Client: What surface does the binder cover?

Consultant: The target is an HTH LytTR-type domain-containing protein from Capnocytophaga, possibly a single domain of it. The site spans strands, connecting loops and neighboring helices, mixing hydrophobic and charged side chains.

Client: The target sequence is: MYVEAILNPNYVLMTQEGTYLVEYLIGEVVFTTSISRAMIFTDLHVAHRFKTLLYERFRIKVSVNTYIY

The starting antibody Fv is: VH: QVQLQQPGAELVKPGASVKLSCKASGYDITFSIMNWVKQRPGQGLEWIGNIIIYVEWTHYNEKFKNKATLTVDTSSSTAYMQLSSLTSDDSAVYYCANEGDGRAYWGQGTLVTVSA VL: DIVMTQAAPSVPVTPGESVSISCRSSKSLVIDGGVDGLYWFLQRPGQSPQLLIYRASNRQSGVPDRFSGSGSGTAFTLRISRVEAEDVGVYYCLQRQNMPGTFGAGTKLELK

Predicted structure:
């Protein structure tokens, strides 16, 4: 279980201000300082496409960061 | 002018499926979210789910995960919701709702009537 | 699921009066920074729902300033000052802080 988490990490989207994407609600984005509330991505390609969406729609820049419990 | 166009009504038989359309005009939906909402006659609103169009990523209310299937055809700017195994409990108005240019847009709704 | 409770199913009002509509959530809607995932909609008779207030207190563009939202955590209020005839309809609160998004049962604003 621990080894599998290292080999197959989860991802979060983080702003330069150290906030994390929580949820993409009815055309609104919500960010939090609490990583425990962050939206978790298990597929890196999906995370990167969502990063593109945040920039194209909202001009918000995020990085795709690994998240290990 | 931004519009979400839905058919006014659908009459269907129990056990059948129906595919509801929601056609956007007047803006590019590529980077938007299409939501679907159910309202039974004289009753409140229920969120069914959404599709994040660019990633084609769907999220469903658990209540509807075996009832509704959300898809999109970006080339025609049309979102779809298929409702399966229809029963009388599925008789309702179904709205599509999309955000664009800082405003939320709602279709006028499709009245689905499930009748033997 | 987060349960949204609108205790009053209807509120009768005389035009020109002010009215408040309450909404409570079964779970706190606050995240760090004080952002509440609470939204208010109006559905006028025969019409689709219309967004009035987002994130508890922010008025959507084009919504008259007699509409205001307040509250935090689990308790929220929509206030309508100087009610007009066009304000009749059903008011819904919606939380989208947690999946699934959930609506309150609605509060109908009726002219006396």
């Amino acid at each position: 279980m621990y080894v599998e988490a290292i080999l197959n990490p989860n991802y979060v989207l983080m702003t330069q201000e150290g906030t994390y994407l929580v949820e993409y609600l009815i055309g609104e984005v919500v960010f939090t300082t609490s990583i425990s509330r962050a939206m978790i991505f298990t597929d890196l390609h999906v995370a990167h496409r969502f990063k593109t969406l945040l920039y194209e729609r909202f001009r918000i820049k995020v990085s795709v960061n690994t998240y290990i419990y | 002018q931004v519009q979400l166009q839905q058919p006014g009504a659908e009459l269907v038989k129990p056990g059948a499926s129906v595919k509801l359309s929601c056609k956007a005009s007047g803006y590019d939906i590529t980077f938007s979210i299409m939501n679907w909402v159910k309202q039974r006659p004289g009753q409140g609103l229920e969120w069914i789910g959404n599709i994040i169009i660019y990633v084609e990523w769907t999220h469903y209310n658990e209540k509807f995960k075996n009832k509704a299937t959300l898809t999109v055809d970006t080339s025609s700017s049309t979102a779809y919701m298929q409702l399966s195994s229809l029963t009388s409990d599925d008789s309702a108005v179904y709205y599509c709702a999309n955000e664009g240019d800082g405003r939320a847009y709602w279709g006028q709704g499709t009245l689905v009537t499930v009748s033997a | 699921d987060i349960v949204m409770t609108q205790a009053a199913p209807s509120v009768p009002v005389t035009p020109g009066e002010s009215v408040s509509i309450s909404c409570r959530s079964s779970k706190s809607l606050v995240i760090d920074g004080g952002v509440d995932g609470l939204y208010w909609f109006l559905q006028r008779p025969g019409q689709s729902p219309q967004l009035l207030i987002y994130r508890a207190s922010n008025r959507q563009s084009g919504v008259p300033d007699r509409f205001s939202g307040s509250g935090s955590g689990t308790a929220f209020t929509l206030r309508i000052s100087r009610v007009e005839a066009e304000d009749v309809g059903v008011y819904y609160c919606l939380q989208r802080q947690n999946m699934p998004g959930t609506f309150g049962a609605g509060t109908k604003l009726e002219l006396k």

Consultant: Numbering runs sequentially along each chain, and residues without VH or VL belong to the target. Every structure and outcome here is computed, not measured. Each mutant is compared with the running best, initially the starting Fv, which has no reliably predicted binding position.

Client: What about VH Phe31Tyr + VH Ser32Tyr + VL Arg96Lys?

Consultant: The mutant is predicted to bind worse. It adds aromatic hydroxyls to CDR-H1 and keeps a positive charge in CDR-L3, but its placement is too uncertain to explain the loss.

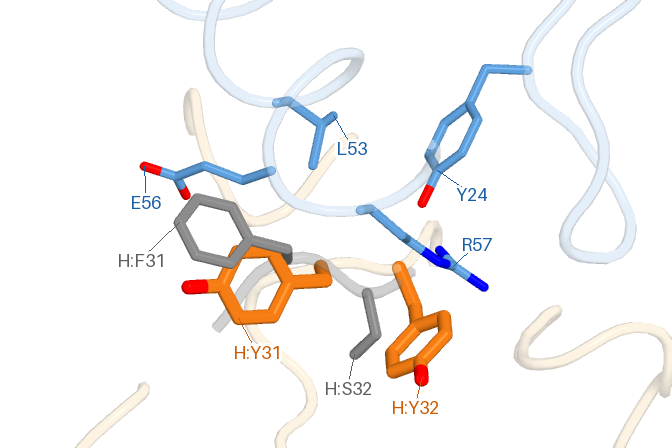
VH Phe31Tyr and VH Ser32Tyr, with old side chains gray, new ones orange and target Tyr24, Leu53, Glu56 and Arg57 blue. Each close-up shows one of several predicted models, with close polar atoms joined by dashes; the discussion ignores those that don't recur across predictions.

Client: And VH Phe31Trp + VH Tyr54Asn + VH Val55Phe?

Consultant: Predicted binding is worse. Aromatic bulk is redistributed across CDR-H1 and CDR-H2 without yielding a dependable interface.

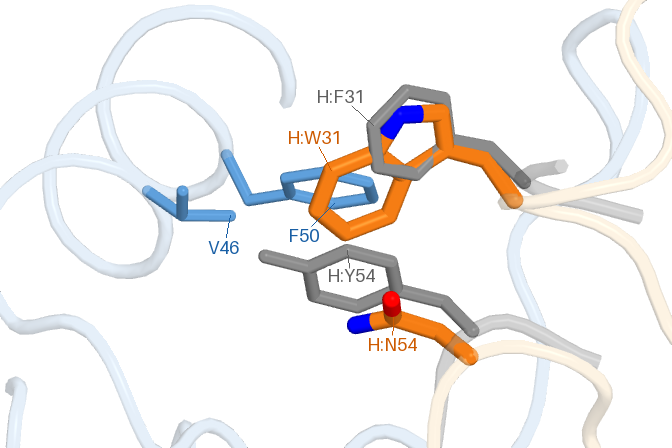
VH Phe31Trp and VH Tyr54Asn, overlaid with target Val46 and Phe50.

Client: VH Ile52Thr?

Consultant: This smaller, more polar CDR-H2 side chain is predicted to bind worse, with no trustworthy contacts to say why.

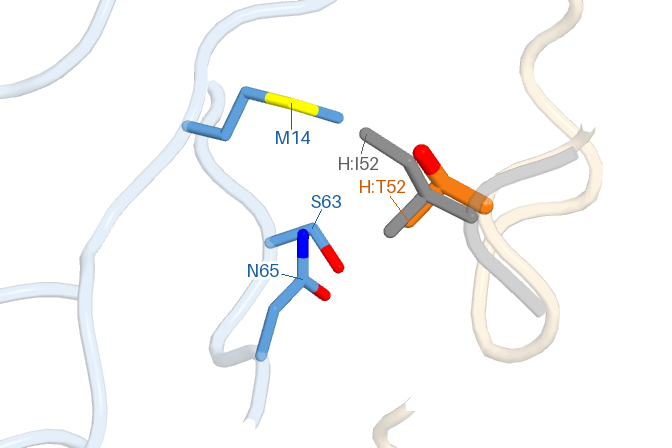
VH Ile52Thr, overlaid with target Met14, Ser63 and Asn65.

Client: How about VL Arg55Tyr?

Consultant: It is predicted to bind worse. CDR-L2 trades a positive charge for a ring, and the placement stays unresolved.

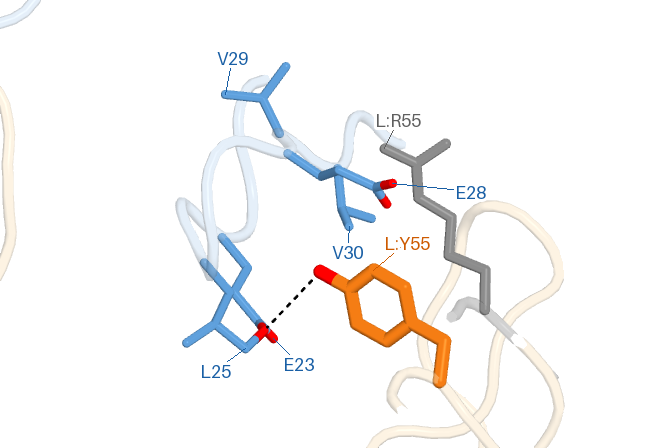
VL Arg55Tyr with target Glu23, Leu25, Glu28 and Val30.

Client: VH Gly100Arg + VL Asp32Pro + VL Leu94Trp?

Consultant: Together they are predicted to bind worse. Charge, flexibility and bulk shift across three loops, so no single change can be blamed.

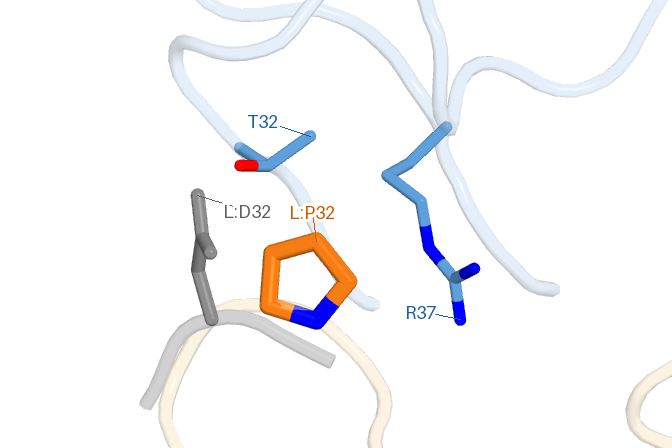
VL Asp32Pro, overlaid with target Thr32 and Arg37.

Client: What does VH Phe31Ile do?

Consultant: Replacing the ring with a branched hydrophobe makes predicted binding worse. No reliable contacts explain it.

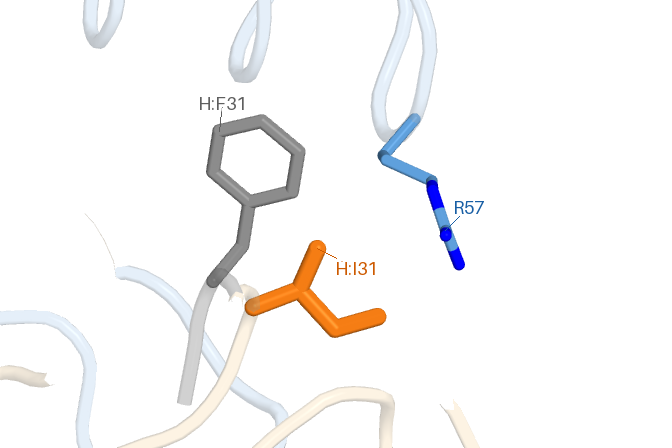
VH Phe31Ile, overlaid with target Arg57.

Client: VL Arg96Pro?

Consultant: The prediction is worse binding. Proline removes a charge and constrains CDR-L3, but the uncertain structure cannot show whether either matters.

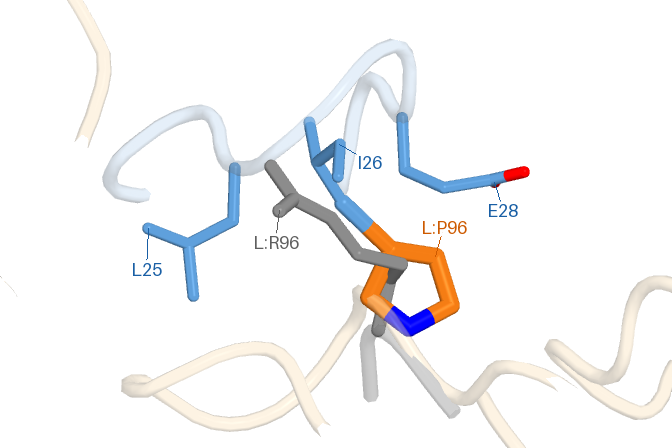
VL Arg96Pro, overlaid with target Leu25, Ile26 and Glu28.

Client: And VH Tyr54Arg?

Consultant: That mutant is predicted to bind worse. With a flexible cation replacing the CDR-H2 ring, the Fv still finds no definite position.

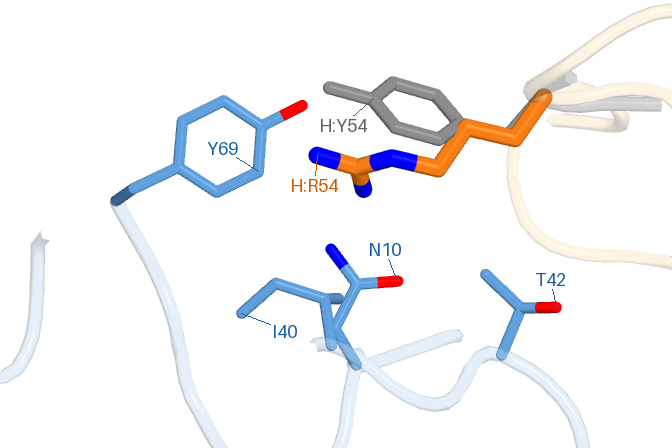
VH Tyr54Arg, overlaid with target Asn10, Ile40, Thr42 and Tyr69.

Client: What about VH Ser32Ala + VH Ile33Leu + VH Tyr54Arg?

Consultant: It too is predicted to bind worse, without an interpretable interface. The starting Fv remains the running best.

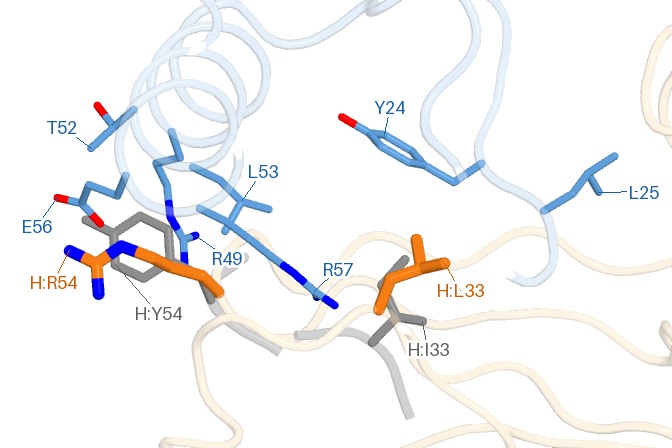
VH Tyr54Arg and VH Ile33Leu with target Tyr24, Leu25, Arg49 and Leu53.

Client: VH Gly102Arg?

Consultant: This one is predicted to bind better and becomes the running best. The Fv now adopts a credible position. Glycine has no side chain to offer, whereas arginine lies against Glu28 and forms a salt bridge with it, while its backbone hydrogen-bonds to the backbone of Ile26. Pairing with that acid plausibly anchors CDR-H3 at the target loop.

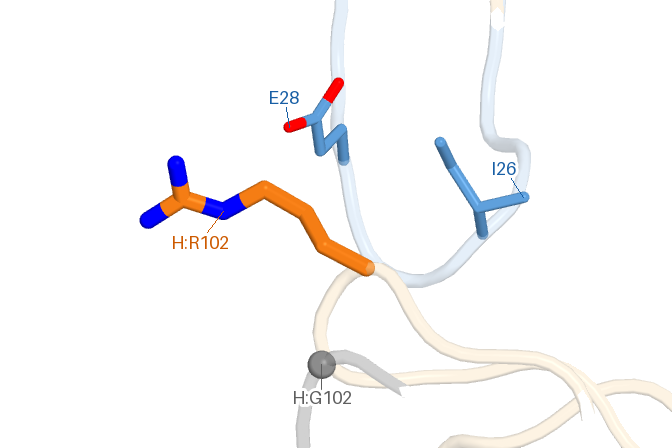
VH Gly102Arg, overlaid with target Ile26 and Glu28.

Client: On that background, VH Gly100Ser + VL Asp32Glu + VL Val35Ile?

Consultant: The mutant is predicted to bind far better, and all three changes carry forward. VL Asp32 only rested against Thr32. The longer glutamate also hydrogen-bonds to it, packs against Val30 and forms a salt bridge with Arg37. VL Ile35 reaches Val30, where valine made no lasting contact. VH Ser100 grazes Ile26 and Gly27 as glycine did, and now Arg57 too. Extra reach in CDR-L1 is a likely explanation, though no change is isolated.

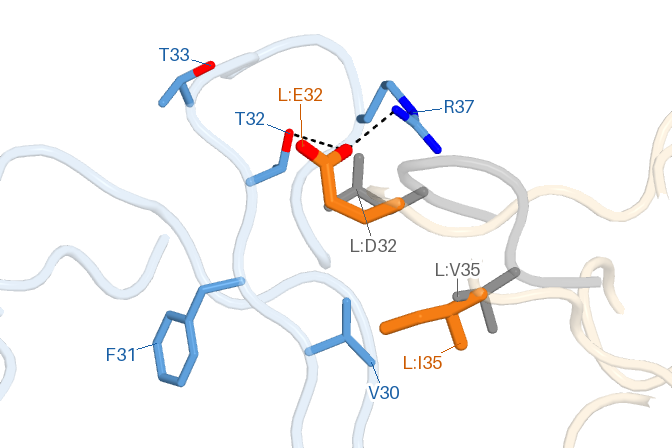
VL Asp32Glu and VL Val35Ile with target Val30, Thr32 and Arg37.

Client: What happens with VH Ile52Leu?

Consultant: Predicted binding is about the same, so isoleucine stays. The side chain switches its packing from Tyr24 to Phe50. VH Glu56 gains a hydrogen bond to His45 and a salt bridge with Arg49, while VH Val55 loses touch with Arg49. The gains and losses apparently balance.

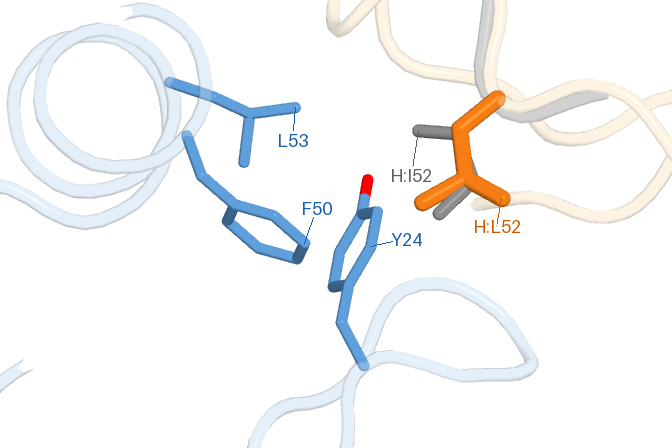
VH Ile52Leu with target Tyr24, Phe50 and Leu53.

Client: VL Tyr54Ser?

Consultant: It is predicted to bind far worse. This framework tyrosine packs against Ile26, and with serine the whole placement becomes uncertain. The ring probably provides a hydrophobic surface that serine is too small to replace.

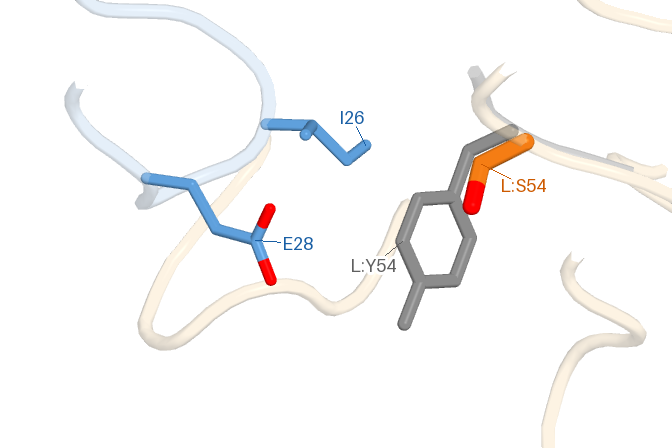
VL Tyr54Ser, overlaid with target Ile26 and Glu28.

Client: And VL Arg96Ser?

Consultant: Predicted binding is far worse, and the Fv loses its defined position. Arginine packs against Leu25, a reminder that charged side chains can supply nonpolar surface too. Its particular length and shape may matter, since the earlier proline and lysine mutants also fare worse, although lysine comes with other changes.

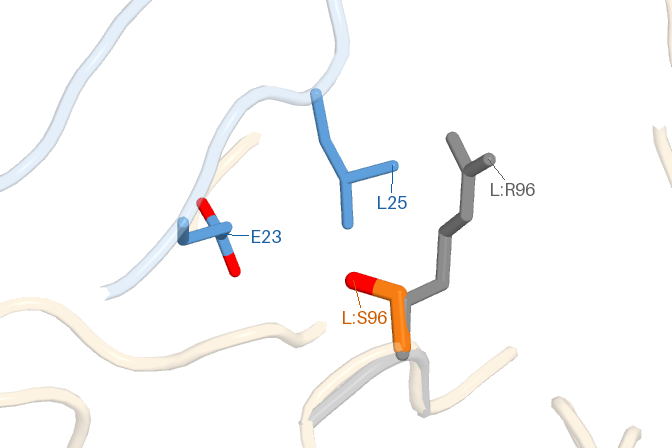
VL Arg96Ser, overlaid with target Glu23 and Leu25.

Client: How does VH Asp101His fare?

Consultant: It is predicted to bind far worse. Aspartate forms a salt bridge with Arg57, which histidine merely brushes. VH Val55 also loses Val46, and VL Ile31 loses Glu23 and its backbone hydrogen bond to Arg37. Removing the negative charge seems to loosen the fit well beyond CDR-H3.

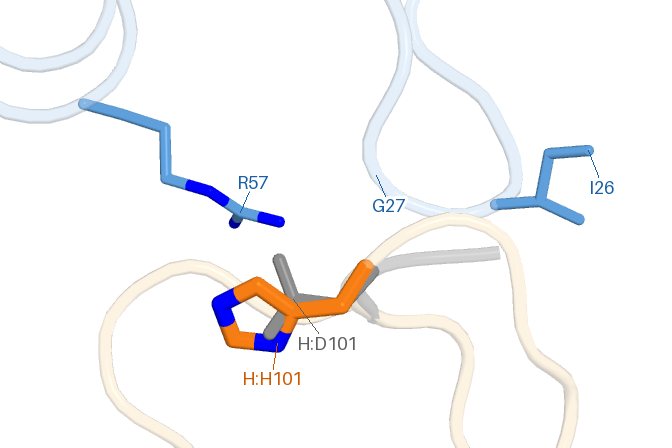
VH Asp101His with target Ile26, Gly27 and Arg57.

Client: VH Ser100Tyr?

Consultant: The mutant is predicted to bind better and takes over as the running best. Tyrosine only skims Ile26, Gly27 and Arg57, as serine did, so its own contacts don't explain the gain. Elsewhere, VL Tyr39 now packs against Ile26, VL Arg55 exchanges its salt bridge with Glu28 for packing, and VH Ile52 leaves Tyr24. The benefit may be indirect.

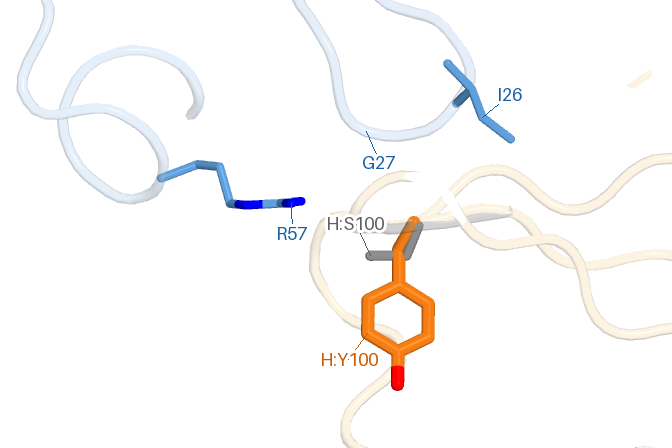
VH Ser100Tyr with target Ile26, Gly27 and Arg57.

Client: What about VL Arg55Met?

Consultant: Far worse binding is predicted. Arginine forms a salt bridge with Glu23 and lies against Glu28, while neutral methionine makes only glancing contact with Leu25, Ile26, Glu28 and Val30. VH Ile33 loses Leu25, though VH Ile52 regains Tyr24. These acids appear to favor a positive partner, consistent with the earlier tyrosine result.

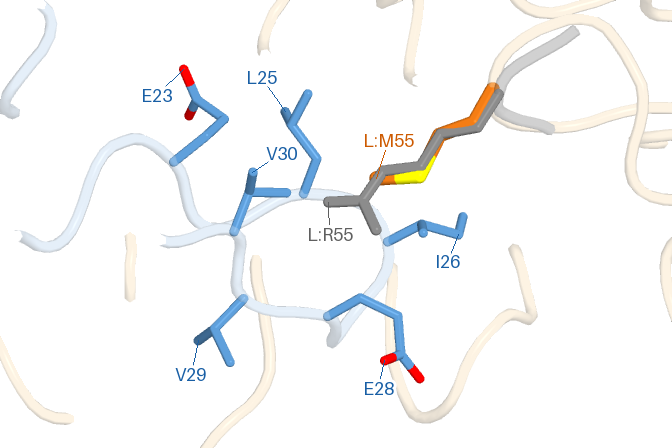
VL Arg55Met with target Glu23, Leu25, Glu28 and Val30.

Client: And VH Phe31Tyr + VH Tyr100Glu + VL Gly37Ala?

Consultant: The combination is predicted to bind far worse. VH Tyr31 keeps phenylalanine's contacts with Tyr24, Leu53 and Arg57, and hydrogen-bonds to Glu56 instead of packing on it. VL Ala37, like glycine, makes no stable contact. VH Glu100 gains a salt bridge with Arg57, but VH Asp101 loses its own, suggesting competition. VL Ile31 and VL Glu32 both lose Val30, while VH Ile52 regains Tyr24 and VL Arg55 its bridge to Glu28. New polar bonds need not mean a better interface, though the responsible change is unclear.

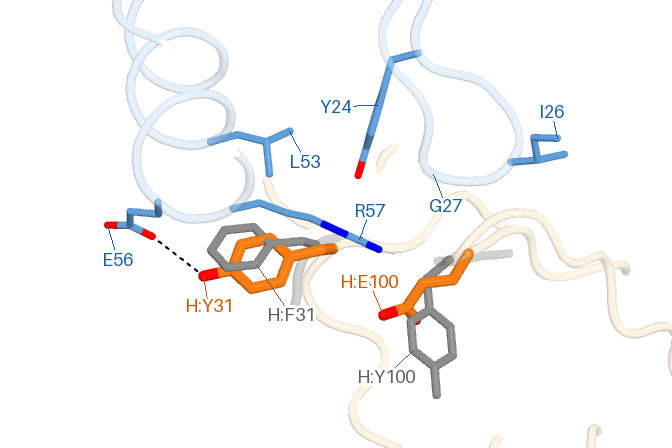
VH Phe31Tyr and VH Tyr100Glu with target Tyr24, Leu53, Glu56 and Arg57.

Client: Which design is best overall?

Consultant: The one carrying VH Gly100Tyr + VH Gly102Arg + VL Asp32Glu + VL Val35Ile. It is predicted to bind far better than the start, with a confidently modelled interface.

Its sequence is: VH: QVQLQQPGAELVKPGASVKLSCKASGYDITFSIMNWVKQRPGQGLEWIGNIIIYVEWTHYNEKFKNKATLTVDTSSSTAYMQLSSLTSDDSAVYYCANEYDRRAYWGQGTLVTVSA VL: DIVMTQAAPSVPVTPGESVSISCRSSKSLVIEGGIDGLYWFLQRPGQSPQLLIYRASNRQSGVPDRFSGSGSGTAFTLRISRVEAEDVGVYYCLQRQNMPGTFGAGTKLELK

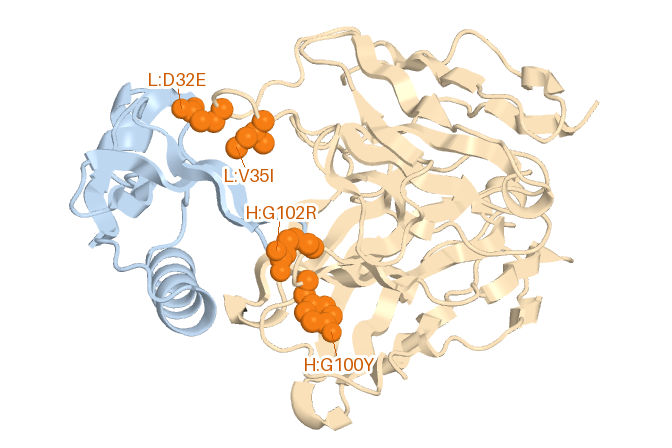
The final complex, with the target pale blue, the binder pale orange and side chains differing from the start as orange spheres.

Client: So what does this target want from a binder?

Consultant: The predictions favor complementary charges around a hydrophobic center. VH Arg102 pairs with Glu28, VL Arg55 with Glu23, and VH Asp101 with Arg57. VL Glu32 reaches Arg37, though its benefit is seen only in combination.

The center favors substantial packing surfaces: VL Tyr54 and VL Tyr39 on Ile26, and VL Arg96 and VH Ile33 on Leu25. VL Ile31 and VL Ile35 cover Val30. Along the helix, VH Phe31 and VH Tyr54 meet Leu53, while VH Val55 and VH Trp57 cover Val46 and Phe50. VH position 52 accepts isoleucine or leucine, and VH position 100 favors tyrosine over serine.

The predictions argue against shrinking VL Tyr54 or VL Arg96, removing the charge of VL Arg55 or VH Asp101, and, more tentatively, placing a second acid beside VH Asp101.